Substitutions in a minibinder against a DUF4258 protein

The target is a DUF4258 domain-containing protein from Chroococcales.

Target sequence: MKEVRFSEHSRIKLNLLSARGIFITPEFILETVQFPDKIEISEDNKRIAQKKFNDNLVIRVVYREFSAFFLIITLYPGRISRYEQDTL

Starting binder: SKRKALAKQLKSLIEAYRNNPNLDKKIVKKALMIILVAMMIAFKDFESFENPKEYKGDLKEDDLETAEGAQAVMLSGEILLAEIELEEQ

The two are predicted to dock like this:
């Protein structure tokens, strides 16, 4: 597994989300990058990986791929109701 | 609104740095962190907006009233912060 590094902002964001009752572990972020439900590739080697988090939320993870590691730039939750129509 | 005011401040900071990359990176980084945290606190609902696009300098002040425009500036601020952090290493 390629090393995953968290930006300082992404670590702060996990703590802020936890304070609001959305408990996202660093391990879940790693799983999202490695085994996403969906992935989008953007400019400058930026990617957005998405994974179902619970019955109400997905987590979207913005990261860059380098030769030796992935850098987690940011993350945000999204309501599953925006994505439920993707089932079939 | 508080969200619009913060998005305006963040947009101005991003543009100031893009126009003058000789600005002190430590000061810019600290300002980015403060504004981004404040925006997270001001956002009561953690709604994701479909496919937020990176802000490239083409948003107008009226666009910042929308959640989509505010998220675009926020995403660009987060990317800029990560780039500055990477350059420090």

Every structure and outcome here is a computed view of the interface, not a laboratory measurement.

Is changing the binder's N to E at position 51 and E to R at position 85 beneficial, detrimental or neutral? Prediction: strongly detrimental relative to the starting design, our first baseline. Loop residue N51 grazes the target's E40 and R60, while E85, in helix 4, rests against target S7 and E8 and hydrogen-bonds to the E8 backbone. The variant has no reliable placement on the target, and neither substitution can be blamed alone.

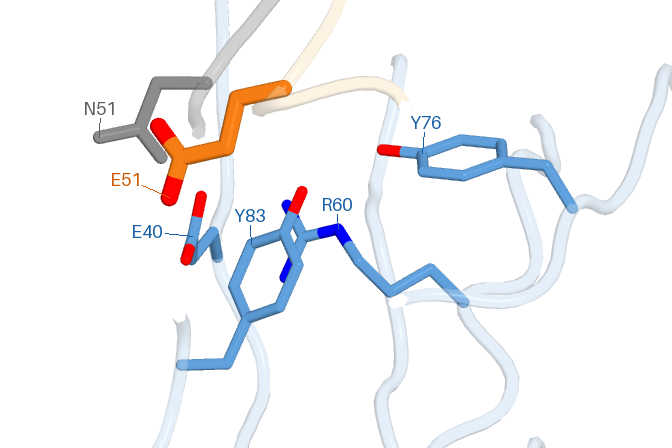
N to E at position 51 near target E40, R60, Y76 and Y83, with the old side chain gray, the new one orange and target residues blue. Only one of the repeated predictions is pictured each time, with dashes for its possible hydrogen bonds; the text follows the consensus of the predictions, so the two can differ.

Does the binder attach better with E to D at position 78 and E to L at position 83? Prediction: no, far less well. In helix 4, E78 hydrogen-bonds to target H9 and T74 and forms a salt bridge with K13, whereas E83 only brushes target R64. No convincing complex emerges. The shorter aspartate may not reach those partners, though this pair cannot establish that.

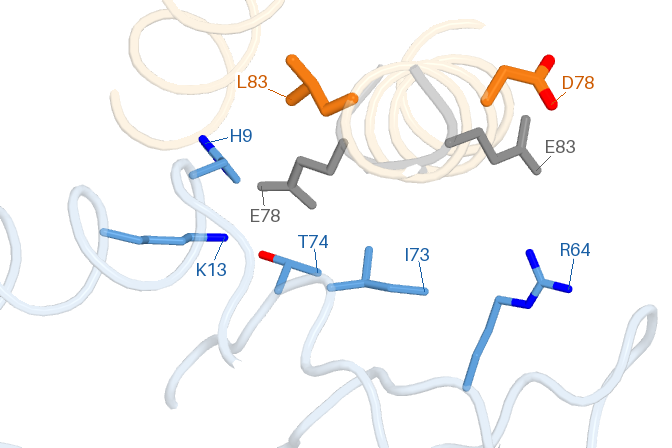
Both substitutions, at 78 and 83, overlaid on the earlier pose near target H9, K13, R64 and T74.

What should we expect from E to L at both positions 47 and 85? Prediction: probably much weaker binding. Loop residue E47 skims target P77, and E85 holds the target's E8 backbone with a hydrogen bond that a leucine side chain cannot make. Neither leucine finds a lasting partner. The binder shifts, gaining a salt bridge to target R64 but losing links to E8, R20 and I22.

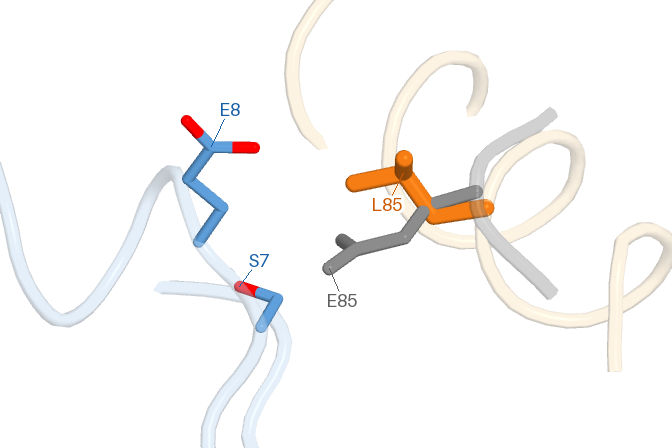
E to L at position 85 beside target S7 and E8.

Does N to H at position 51 retain, exceed or fall short of the baseline's binding? Prediction: it roughly retains it. Histidine lies against target Y76, where asparagine only grazed E40 and R60, but the binder's P52 loses its own contact with Y76. This looks like an even trade, and the baseline stays.

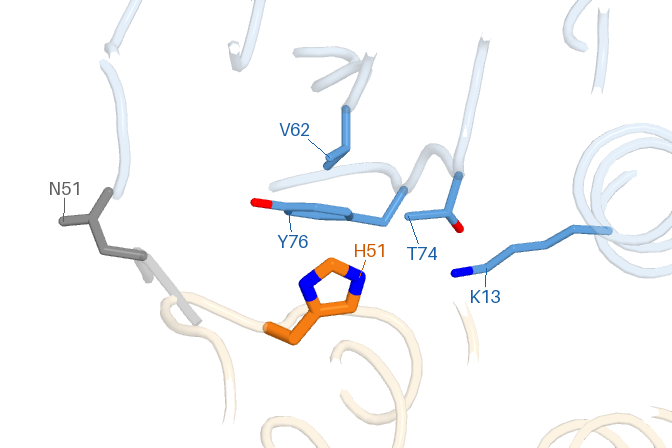
N to H at position 51, with the old binder overlaid on the new pose and target V62, T74 and Y76 shown.

How do L to H at position 36 and M to K at position 40 affect binding? Prediction: very unfavourably. In helix 2, L36 covers target H9, while M40 lies along target K13 and L16 and hydrogen-bonds to R20 through its backbone. The variant cannot be placed with confidence. Plausibly, polar replacements suit this surface poorly, especially a lysine beside positive K13 and R20.

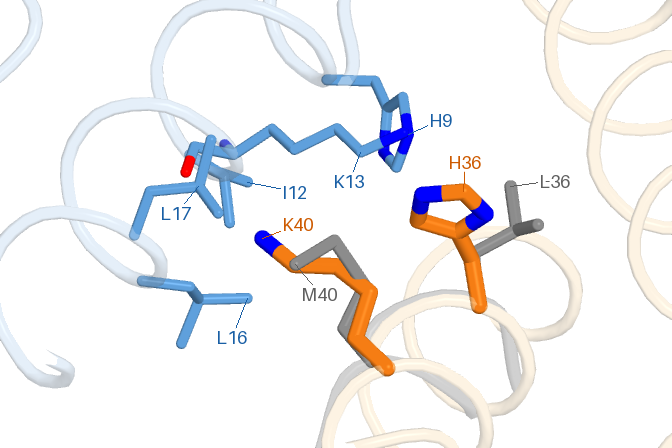
Both substitutions, at 36 and 40, overlaid on the earlier pose near target H9, K13 and L16.

Which label fits L to A at position 10: beneficial, detrimental or neutral? Prediction: beneficial, and this variant becomes the baseline. Neither residue at this helix 1 position keeps contact with the target, and the binder's L75 loosens against target V62. The contacts do not explain the gain.

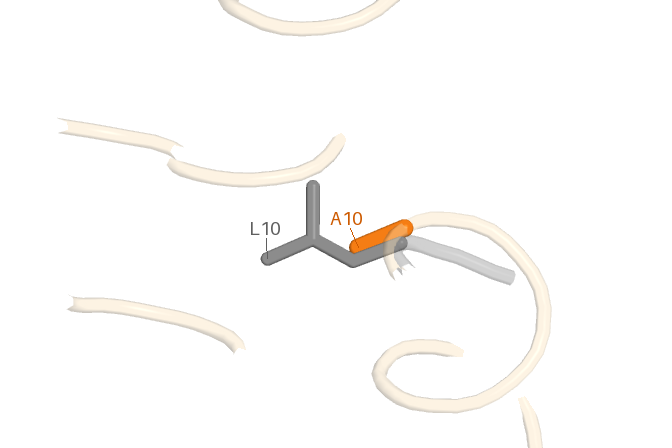
L to A at position 10, with no target residue close enough to draw.

Does K to V at position 56 help the binder attach? Prediction: no, it attaches much less well. This loop lysine forms a salt bridge with target E43. Valine is short and uncharged, and the variant has no dependable bound arrangement, suggesting that the charge helps anchor the loop.

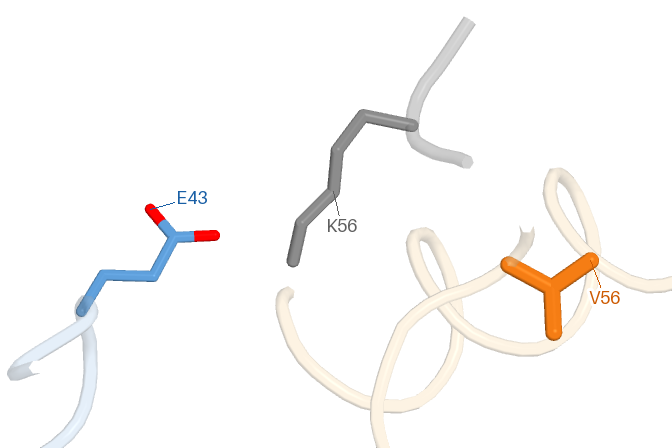
K to V at position 56, overlaid on the earlier pose beside target E43.

What would E to Y at position 78 do? Prediction: expect far weaker binding. Tyrosine still presses against target H9 and T74, but both hydrogen bonds and the K13 salt bridge disappear. Helix 2 also rearranges its contacts. Filling the space is apparently no substitute for glutamate's polar interactions.

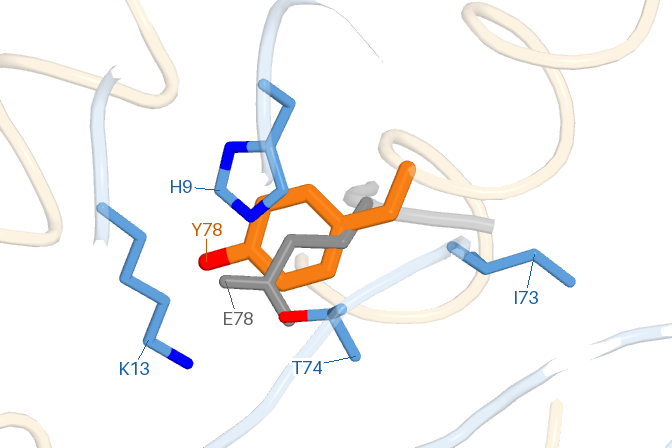
E to Y at position 78 among target H9, K13, I73 and T74.

With L to I at position 75 and L to H at position 81, does binding match, exceed or trail the baseline? Prediction: it trails by a wide margin. In helix 4, position 75 swaps faint contacts with target V62 and T74 for one with Y76. L81 sits against target H9, whereas histidine only skims E8 and H9, and the binder's V37 leaves target L16. Looser packing may be the cost.

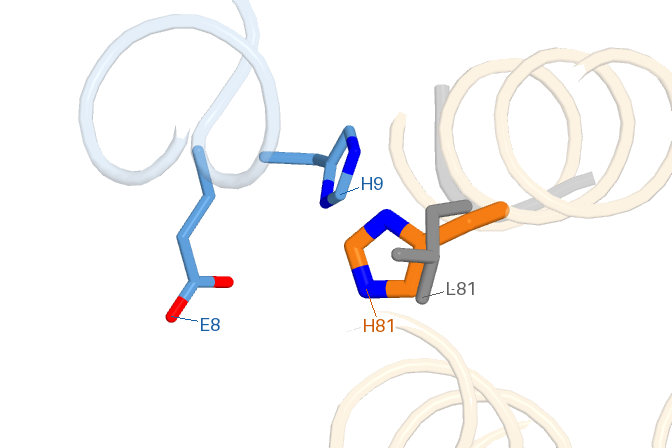
L to H at position 81 beside target E8 and H9.

What is the effect of F to L at position 43? Prediction: neutral, so the baseline stands. This loop residue's backbone hydrogen bond to target R20 fades to a light touch, while the binder's E47 picks up target L57. The aromatic ring seems dispensable.

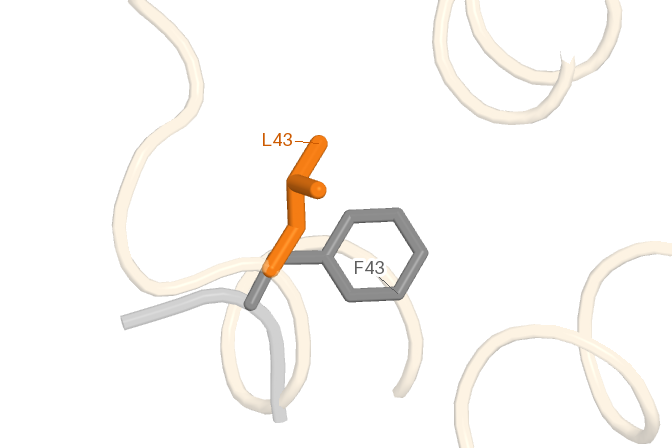
F to L at position 43, with no target residue within drawing range.

Suppose E to K goes in at position 78 and L to Y at position 86: what happens? Prediction: binding drops sharply. Lysine puts a positive charge where glutamate paired with target K13, and tyrosine adds bulk where L86, in helix 4, nestles against target F66 and L71. Either could account for the lack of a credible complex.

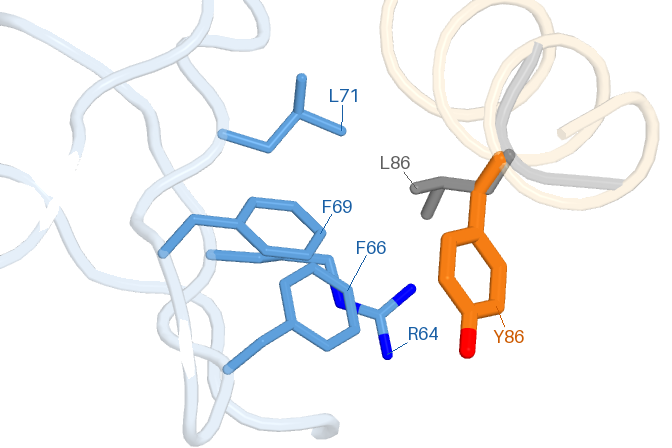
L to Y at position 86, overlaid on the earlier pose near target F66, F69 and L71.

Is E to R at position 85, on its own, beneficial, detrimental or neutral? Prediction: strongly detrimental. Arginine gains a salt bridge with target E8, but gives up glutamate's contact with S7 and its hydrogen bond to the E8 backbone. Salt bridges from binder K29 to target E8 and binder E54 to target K46 also vanish. Holding the backbone appears to matter more than complementing the nearby charge.

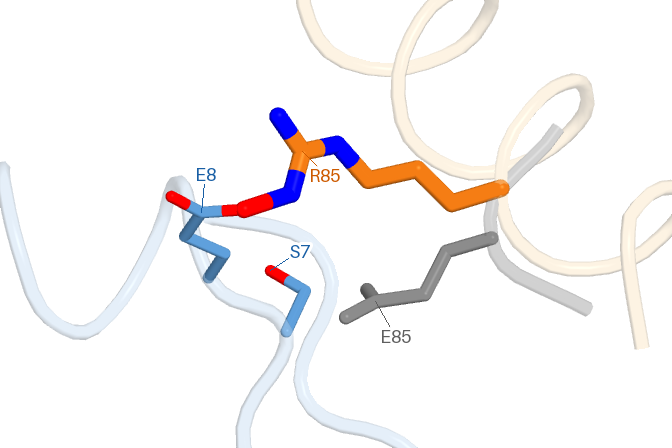
E to R at position 85 beside target S7 and E8.

Is attachment better after F to V at position 46 and M to F at position 74? Prediction: no, it is worse. Loop residue F46 lies against target L17, R20 and P77, contacts that valine does not keep. In helix 4, position 74 brushes target K13 before, and H9 and K13 after. Either substitution could be responsible.

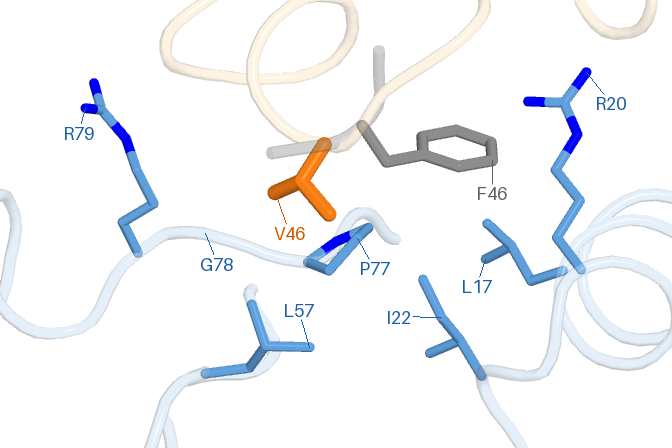
F to V at position 46 near target L17, R20, I22 and P77.

What can we expect from F to L at position 46 with M to V at position 74? Prediction: roughly unchanged binding, and the baseline stays. Neither new residue holds on to the target, and binder L36 slips off target H9. Losing the F46 contacts is tolerated here, so that loss alone does not explain the previous variant.

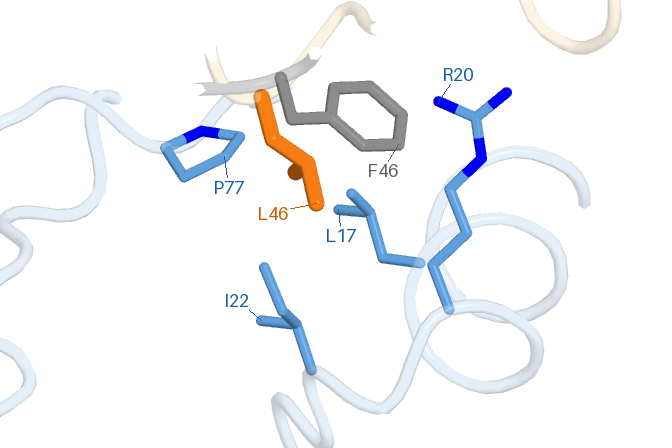
F to L at position 46 near target L17, R20, I22 and P77.

Does D to W at position 45 keep, beat or fall below the baseline's binding? Prediction: it about keeps it, and is not carried forward. This loop aspartate grazes target R20, and tryptophan finds no regular partner, although binder F49 gains contact with target R79. Extra bulk here seems to offer little.

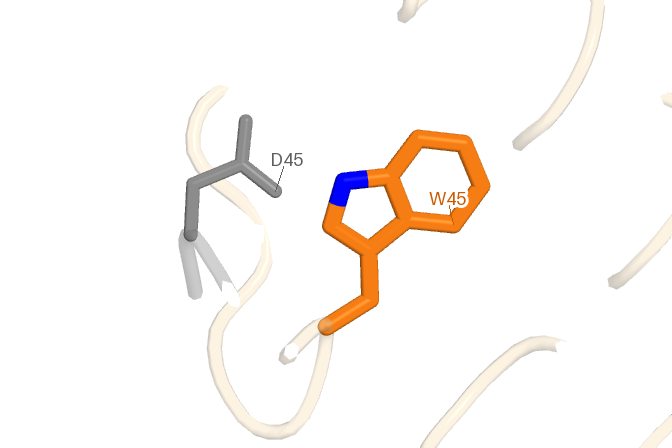
D to W at position 45, with the old binder overlaid on the new pose and no target residue near enough to draw.

How do A to R at position 7 and D to E at position 62 affect binding? Prediction: favourably, and both join the baseline. These positions, in helices 1 and 3, have no persistent target contact before or after. The contacts offer no explanation, and neither substitution can take sole credit.

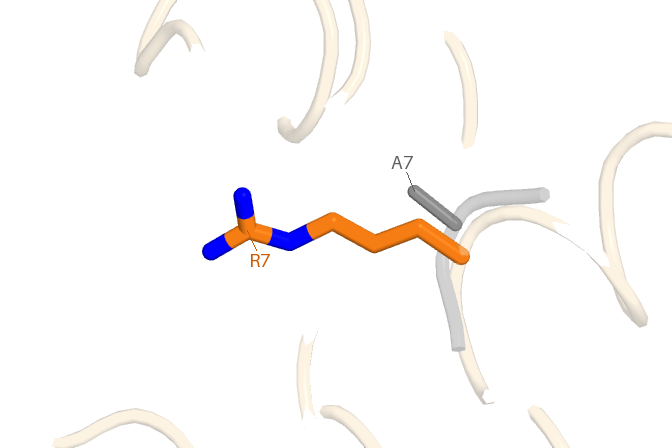
A to R at position 7, with no target residue close enough to show.

What happens with E to K at position 78 alone? Prediction: binding decreases greatly, with no trustworthy bound structure. Lysine probably repels target K13 and disrupts the hydrogen bonds to H9 and T74. Like aspartate and tyrosine, it lacks glutamate's combination of reach and negative charge.

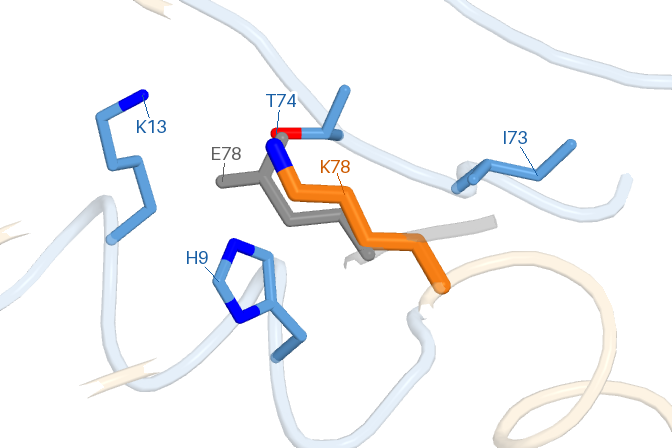
E to K at position 78 among target H9, K13, I73 and T74.

The best design carries L to A at position 10, A to R at position 7 and D to E at position 62. It is predicted to bind better than the start, with a confidently modelled interface.

Final binder: SKRKALRKQAKSLIEAYRNNPNLDKKIVKKALMIILVAMMIAFKDFESFENPKEYKGDLKEEDLETAEGAQAVMLSGEILLAEIELEEQ

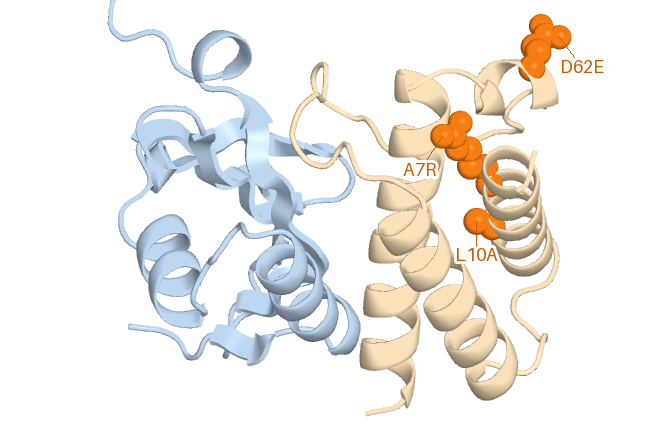
The final complex, with the target pale blue, the binder pale orange and the changed side chains as orange spheres.

Against this target, the predictions most clearly favour glutamate at binder position 78, meeting target H9, K13 and T74, and glutamate at 85, holding the target's E8 backbone. They also favour lysine at 56, paired with target E43 at first and D44 in the final model. Hydrophobic binder residues L36, M40 and L81 cover the target helix around H9, K13 and L16, and L86 meets target F66, F69 and L71, though the case for keeping them rests on paired substitutions.

Binder positions 43, 45, 46 and 51 tolerate some change, and the gains come, unexplained, from positions without lasting target contacts. The predictions argue against reversing the charge of either key glutamate, trading their hydrogen bonds for bulk, removing the charge at 56, or making the hydrophobic contacts polar.